# Fitting a helical minibinder to an Immunity protein 35 domain

A surface that mixes oily side chains with charges and exposed backbone poses a double problem: a binder must cover the nonpolar parts while leaving the polar groups with partners or access to water. Here that surface belonged to an Immunity protein 35 domain-containing protein from Pseudomonadota, and the binder was a helical protein of 87 residues. All structures and outcomes were computed, and none was measured by experiment.

Target sequence: MKLNSAQVERALMQFEAQALPDDHPVVPQLASMFGDHTFFLDSGGLNVLEPAEASKPESSVGMIVNLAYWSDETLTKLSPHEPEPTGVIVSLESRH

Starting binder: SKRLWRSFSPKQRKNWRVILEIVAVLNKYVETVTAEELLELMGLFAAGANKDDPALQKIVKKLEGKFKDPKHLKEFQKLVKKANALN

The two are predicted to dock like this:
């Protein structure tokens, strides 16, 4: 499920991360395999932000799931693996 | 929780595993590979690109030029061929 701009901004403020822009070519490519989600990079690697409760379209809570980790100390070499929940929970409230 | 693994077929799972192997070879043997190059390659294969895709041809050729050891280059080329055969 793709998050709106307010949900993404709120989530990323909680852990100093930067979303891959929607027009980055890799976003639709990753979405073709993993579904339409928000993808971002941080010190933990390549991540996806997913609503914690799929049955609630207005979920107030998201989970960080890791798709690749940095295999080097200079954060230049991504090592992909099967999606791994990180246990990190973020607030997604975006109503006005 | 299987929400992120939406409807992975056995074929899609095989594809992802080959992508993992390709990136592992690059990380192990190519000192100059960048995160953007890895993202580009992973994205192309995740989207089902094959040997006829010009973007895949371009990034593969660029990465081949970064190998120093012909044995490791051959290993990379075998895995790319394997990924292409799945798509």
């Amino acid at each position: 499920m793709k998050l709106n701009s307010a949900q993404v901004e709120r989530a990323l403020m909680q852990f100093e991360a930067q979303a891959l822009p929607d027009d980055h070519p890799v976003v639709p490519q990753l979405a073709s395999m993993f579904g339409d989600h928000t993808f971002f990079l941080d010190s933990g690697g390549l991540n996806v932000l997913e609503p914690a409760e799929a049955s609630k379209p207005e979920s107030s809570v998201g989970m960080i799931v890791n798709l690749a980790y940095w295999s080097d100390e200079t954060l230049t070499k991504l090592s992909p693996h099967e999606p791994e929940p990180t246990g990190v929970i973020v607030s997604l409230e975006s109503r006005h | 929780s299987k929400r992120l693994w939406r409807s992975f077929s056995p074929k899609q799972r095989k594809n992802w595993r080959v992508i993992l192997e390709i990136v592992a070879v690059l990380n192990k043997y190519v000192e100059t590979v960048t995160a953007e190059e890895l993202l580009e390659l992973m994205g192309l294969f995740a989207a089902g690109a094959n040997k006829d895709d010009p973007a895949l041809q371009k990034i593969v050729k660029k990465l081949e030029g970064k190998f120093k050891d012909p044995k490791h280059l051959k290993e990379f080329q075998k895995l790319v061929k394997k990924a292409n055969a799945l798509n």

Each variant was made from the running best and compared with it. Changed residues always belong to the binder.

## Arg13 to Tyr and Leu39 to Lys

This pair was predicted to weaken binding greatly. Binder Arg13 had formed a salt bridge with target Glu82, and Leu39 had rested against target Leu46 and Leu78. The variant could not be placed reliably. Losing an ion pair and burying a charge among leucines were both plausible costs.

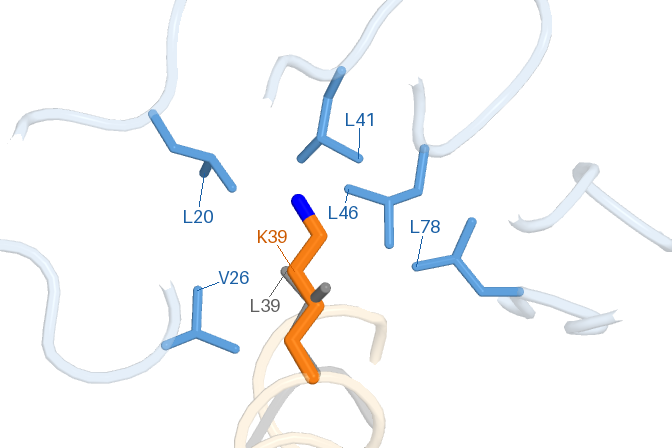
Leu39 to Lys, laid onto the earlier pose, with the old side chain gray, the new one orange and target residues, including Leu46 and Leu78, blue. Dashes in these pictures mark polar contacts in a single prediction; the description keeps to bonds found in a majority of the models.

## Arg13 to Tyr and Ala47 to Leu

The variant came out far behind in the prediction. Tyrosine again removed the charge that paired with target Glu82, while leucine added bulk where Ala47 had met target Gln29. No dependable complex emerged. The recurring change at position 13 was a suspect, but it was never tested alone.

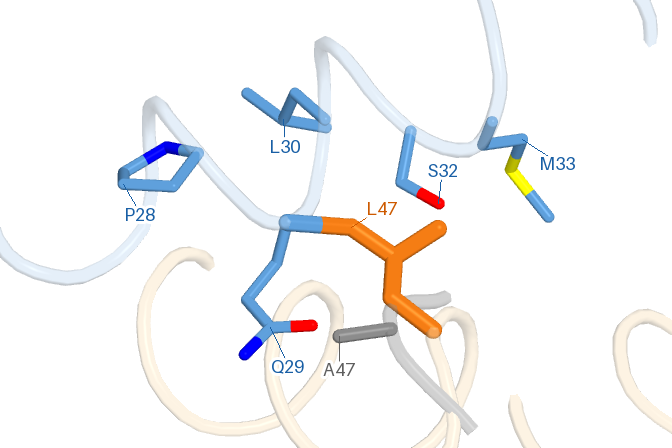
Ala47 to Leu, near target Gln29, Ser32 and Met33.

## Leu39 to Tyr

By the model, this single change made the design far less likely to bind. Leucine had fitted against target Leu46 and Leu78, whereas tyrosine left the binder's placement uncertain. The site probably needed a nonpolar side chain of a particular shape, which a rigid ring tipped with a hydroxyl could not supply.

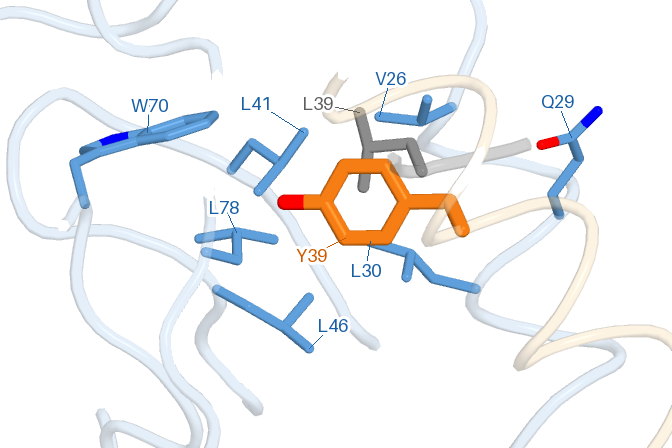
Leu39 to Tyr, among target Val26, Leu46, Trp70 and Leu78.

## Leu38 to Gln

Glutamine was predicted to strengthen binding greatly, and this variant became the running best. Like leucine, it lay against target Lys77 and Leu78, but it also hydrogen-bonded to the Leu78 backbone. A polar side chain probably suited this exposed strand edge better than a hydrocarbon did.

Elsewhere, binder Gln12 gained a hydrogen bond to the backbone of target Met33, binder Arg17 met target Glu82, and the backbone of binder Glu31 bonded to target Lys77.

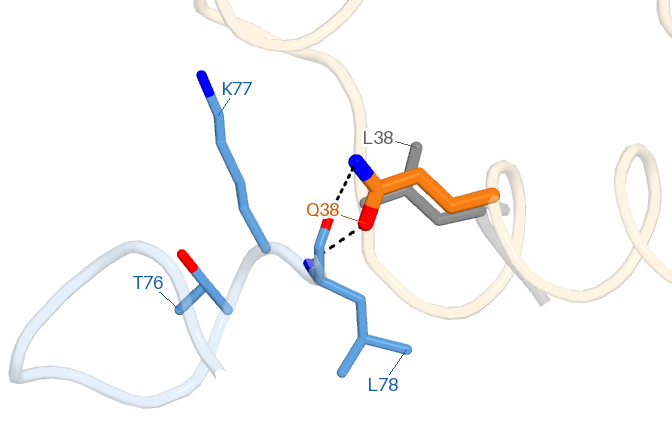
Leu38 to Gln, beside target Thr76, Lys77 and Leu78.

## Gln38 to Ile

Isoleucine came out behind in the prediction, so Gln38 stayed. Contact with target Lys77 and Leu78 survived, but the side chain could no longer bond to the backbone. The recently gained contacts of binder Arg17 and Glu31 also disappeared, although the backbone of binder Asn27 bonded to target Lys77. This again suggested a preference for polarity at position 38.

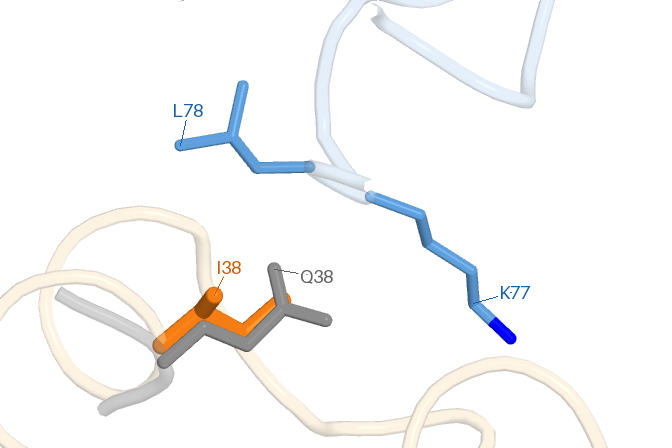
Gln38 to Ile, beside target Lys77 and Leu78.

## Trp16 to Leu

Predicted binding weakened sharply with this change. Tryptophan, on the binder's second helix, had spanned target Met33, Phe34, Pro80 and His81 and hydrogen-bonded to the His81 backbone. With leucine, the model found no convincing arrangement. An indole offers both a broad nonpolar face and an NH donor, and leucine probably fell short in reach as well as bonding.

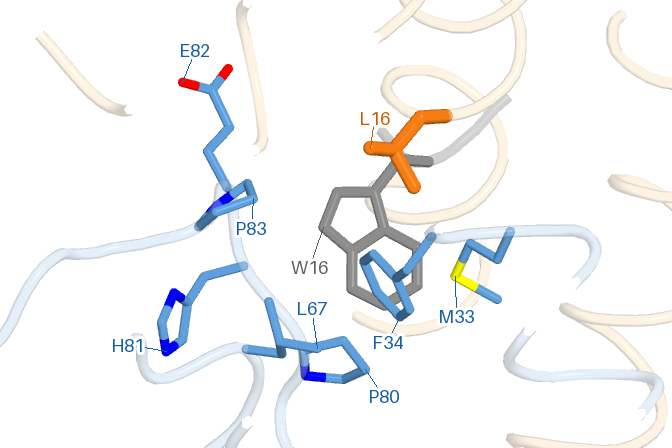
Trp16 to Leu, with target Met33, Phe34, Pro80 and His81.

## Phe8 to Ile and Trp16 to Val

This variant was much less likely to bind, by the model. Phe8, in the loop after the binder's first helix, had touched target Met33 and Phe34, but isoleucine reached only Phe34. Val16 retained only target Met33 and made no backbone bond. Given the previous variant, losing tryptophan could have been enough to explain the drop.

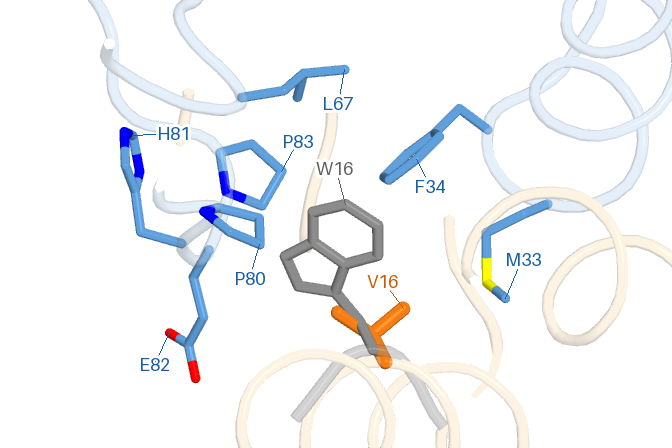
Trp16 to Val, with target Met33, Phe34, Pro80 and His81.

## Leu39 to Ile and Ala46 to Ile

Together, these changes in the third helix fell far behind in the prediction. Ile39 kept target Leu78 but exchanged Leu46 for Val26 and Leu41. Ile46 preserved alanine's contacts with target Leu30, Ser32 and Met33. Farther away, binder Gln12 and Glu36 lost their hydrogen bonds. Isoleucine branches close to the backbone and may have altered how the helix sat, though neither change was isolated.

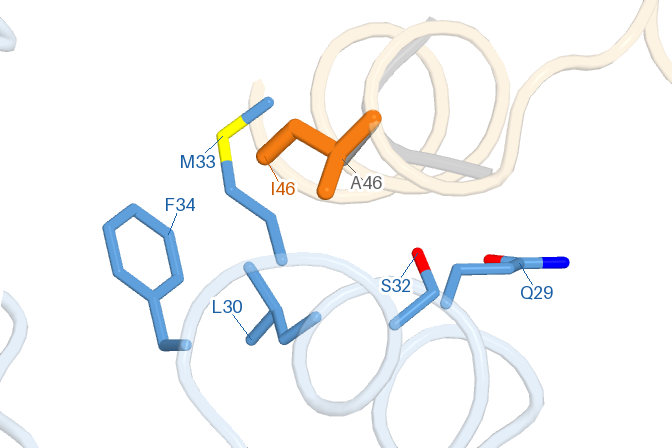
Ala46 to Ile, against target Leu30, Ser32 and Met33.

## Arg3 to Tyr and Trp16 to Thr

The model predicted much weaker binding for this pair. Arg3 had no stable partner in the running best, and tyrosine only grazed target Pro83. Thr16 reached just target Met33, giving up Phe34, Pro80 and His81. A short polar residue appeared unable to fill the indole's role, like the aliphatic ones before it.

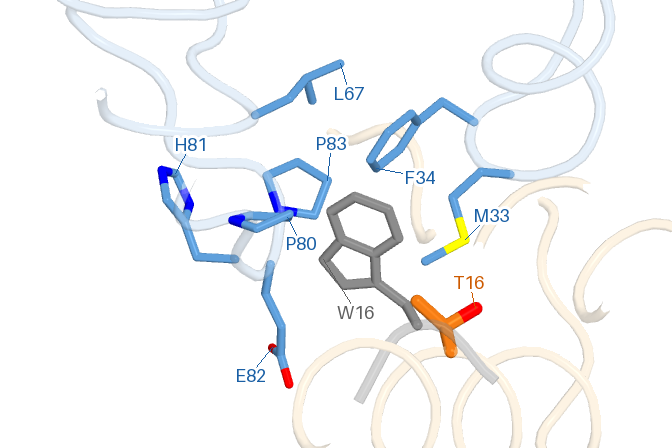
Trp16 to Thr, with target Met33, Phe34, Pro80 and His81.

## Trp5 to Ile and Leu20 to Ile

This variant came out ahead in the prediction, and both changes joined Gln38 in the running best. Ile5 touched target Pro83 as tryptophan had, and Ile20 kept leucine's contacts with target Pro80 and His81. These unchanged partners did not explain the gain or show which change produced it. Unlike binder Trp16, however, Trp5 was evidently replaceable.

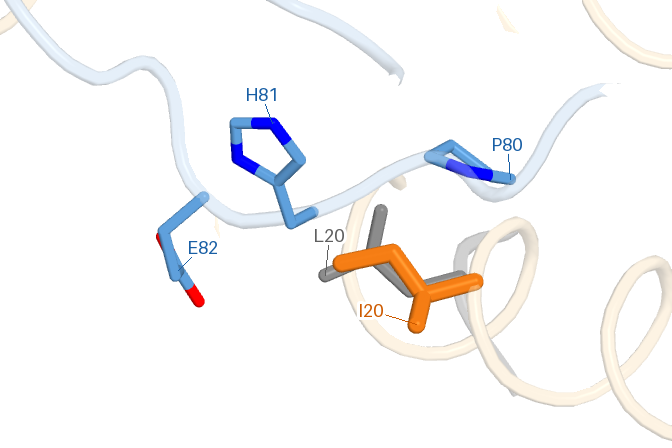
Leu20 to Ile, next to target Pro80, His81 and Glu82.

## Val23 to Ile and Ala47 to Tyr

Predicted binding was about the same, and neither change was kept. Position 23 still met target Pro80 and position 47 still met target Gln29, while binder Met42 added contact with target Leu78. The larger side chains were accommodated but found no new partners of their own.

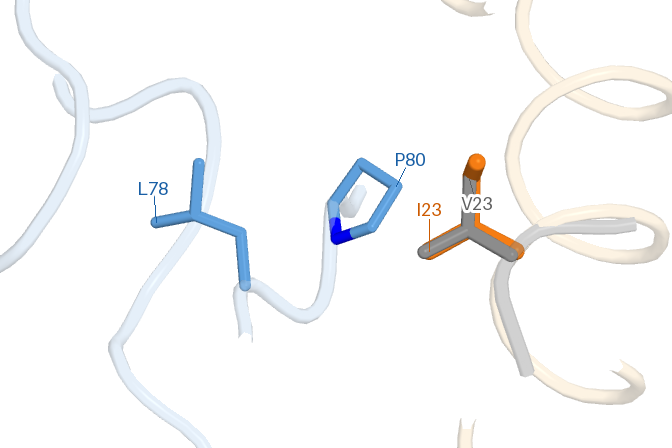
Val23 to Ile, near target Leu78 and Pro80.

## Lys2 to Ala and Ala47 to Val

The prediction put this variant level with the running best, which stayed in place. Neither lysine nor alanine at position 2 engaged the target consistently, and Val47 lay against target Gln29 as alanine had. Position 47 again seemed to have some spare room.

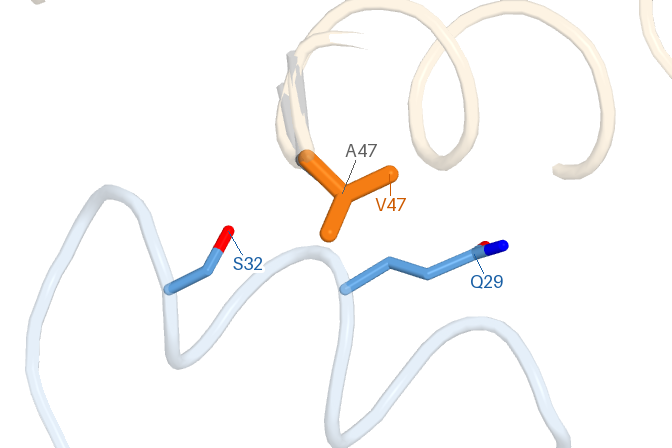
Ala47 to Val, near target Gln29 and Ser32.

## Ile19 to Val and Val23 to Arg

These changes left the design far less likely to bind, by the model. Val23 had sat against target Pro80, which Ile19 only brushed, and the variant had no trustworthy placement. Forcing a long, charged arginine against the proline ring seemed the likelier problem, although shortening residue 19 could have contributed.

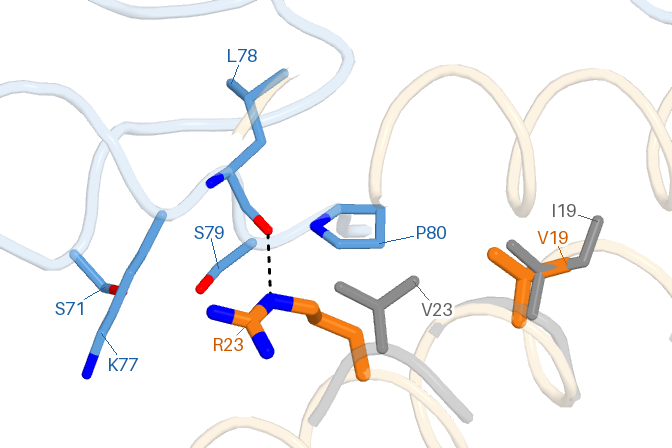
Val23 to Arg and Ile19 to Val, with target Leu78, Ser79 and Pro80.

## Phe8 to Met and Glu36 to His

This pair made little difference to predicted binding and was not carried forward. Methionine preserved contact with target Met33 and Phe34 but not Pro83. His36 only skimmed target His24, to which glutamate had hydrogen-bonded. Unless the effects cancelled, neither the ring at position 8 nor that bond appeared essential.

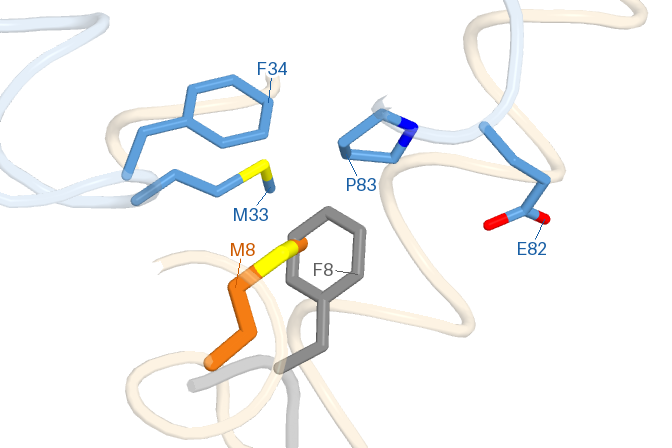
Phe8 to Met, with target Met33, Phe34 and Pro83.

## Phe8 to Tyr and Gln12 to Met

The variant was about as likely to bind as the running best, by the model, and was set aside. Tyr8 retained target Phe34 and Pro83, lost Met33 and gained a hydrogen bond to Glu82. Met12 lay against target Met33, as glutamine had. A new hydrogen bond need not bring a net gain, since its partners must first give up bonds to water.

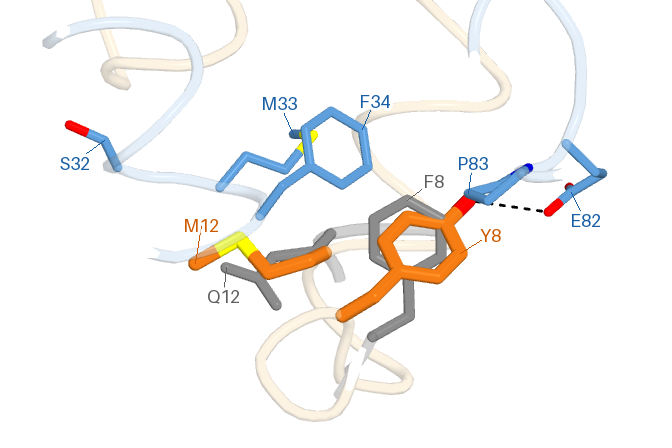
Phe8 to Tyr and Gln12 to Met, with target Met33, Phe34, Glu82 and Pro83.

## Gln12 to Tyr and Gln38 to Thr

These changes came out roughly even in the prediction, so both glutamines remained. Tyr12 maintained contact with target Met33. Thr38 still touched target Leu78 but lost the bond to its backbone and the contact with target Lys77. That bond was therefore unlikely to be the whole explanation for glutamine's advantage. Threonine's polarity may have sufficed, or Tyr12 may have compensated.

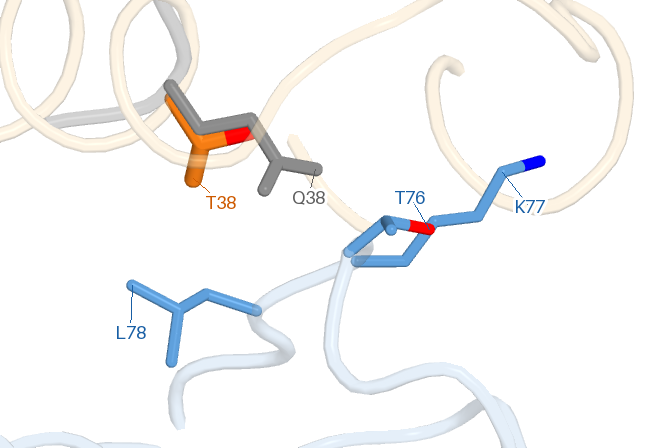
Gln38 to Thr, beside target Thr76, Lys77 and Leu78.

## Glu40 to Leu and Ala46 to Tyr

A large loss of binding was predicted for this variant. Position 40 stayed at the fringe, near target Gln29. Ala46 had nestled against target Met33, its backbone bonded to target Ser32. Tyrosine instead met target Phe34, His37 and Phe39, hydrogen-bonding to the histidine. The whole binder shifted, and its Phe8 lost target Met33 and Phe34, suggesting that the new ring could not fit in alanine's place.

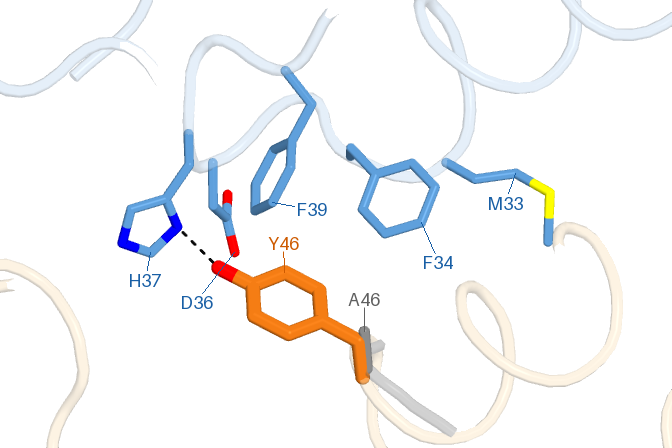
Ala46 to Tyr, with the old binder laid onto the new pose near target Phe34, His37 and Phe39.

## Lys2 to Ser and Phe8 to Leu

This pair was predicted to strengthen binding and became the running best. Where lysine had lacked a regular partner, Ser2 hydrogen-bonded to target Glu50, as did the backbone of binder Arg3. Leu8 kept target Met33 and Phe34 while releasing Pro83. Binder Ile5 replaced Leu4 against target Val65, and binder Trp16 reached target Leu67. The smaller residues may have let the binder's amino-terminal end settle more favorably, but the credit belonged to the pair.

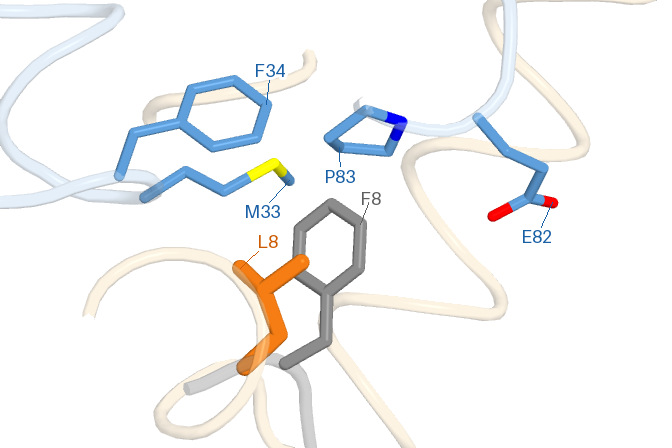
Phe8 to Leu, with target Met33, Phe34 and Pro83.

## Ala46 to Tyr and Ala47 to Gln

The prediction placed this variant far behind the running best. The alanines had lain along target Gln29, Ser32 and Met33. In a displaced pose, Tyr46 met target Phe34 and Phe39, while Gln47 touched target Phe34 and bonded to the Met33 backbone. The hydrogen bonds from binder Ser2 and Arg3 to target Glu50 were lost. Both variants carrying Tyr46 had moved the binder, which pointed to crowding there.

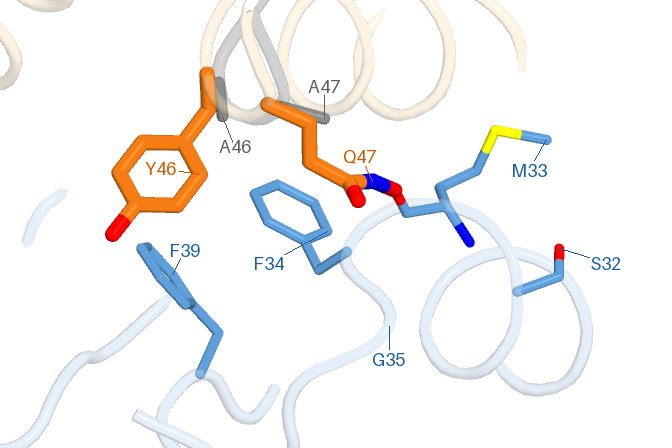
Ala46 to Tyr and Ala47 to Gln, with the old binder laid onto the new pose near target Met33, Phe34 and Phe39.

## The resulting design

The best design overall carried Lys2 to Ser, Trp5 to Ile, Phe8 to Leu, Leu20 to Ile and Leu38 to Gln. It came out far ahead of the start in the prediction, with a confidently modelled interface.

Final binder: SSRLIRSLSPKQRKNWRVIIEIVAVLNKYVETVTAEEQLELMGLFAAGANKDDPALQKIVKKLEGKFKDPKHLKEFQKLVKKANALN

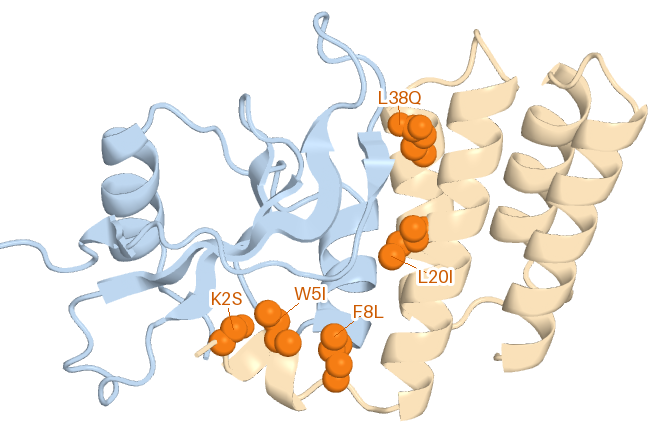
The final complex, with the target pale blue, the binder pale orange and the side chains that differ from the start as orange spheres.

## What the predictions favored

The predictions favored a closely fitted nonpolar center. Binder Trp16 bridged target Met33, Phe34 and Pro80 while bonding to the target backbone, and Leu39 fitted against target Leu46 and Leu78. Around them, the best design placed medium-sized aliphatic side chains at binder positions 5, 8, 20 and 23, and a small alanine at 46.

At the edges, they favored polar partners for polar groups. The clearest case was glutamine at binder position 38, beside the backbone of target Leu78. Serine at position 2, facing target Glu50, had support only as part of a pair. Binder positions 8, 12 and 47 accepted several side chains in paired changes.

The changes to avoid, by the model, were shrinking Trp16, replacing Leu39 and putting leucine or isoleucine at position 38. Bulk at 46, arginine at 23 and tyrosine in place of Arg13 also accompanied large predicted losses, although each was tested only alongside another change.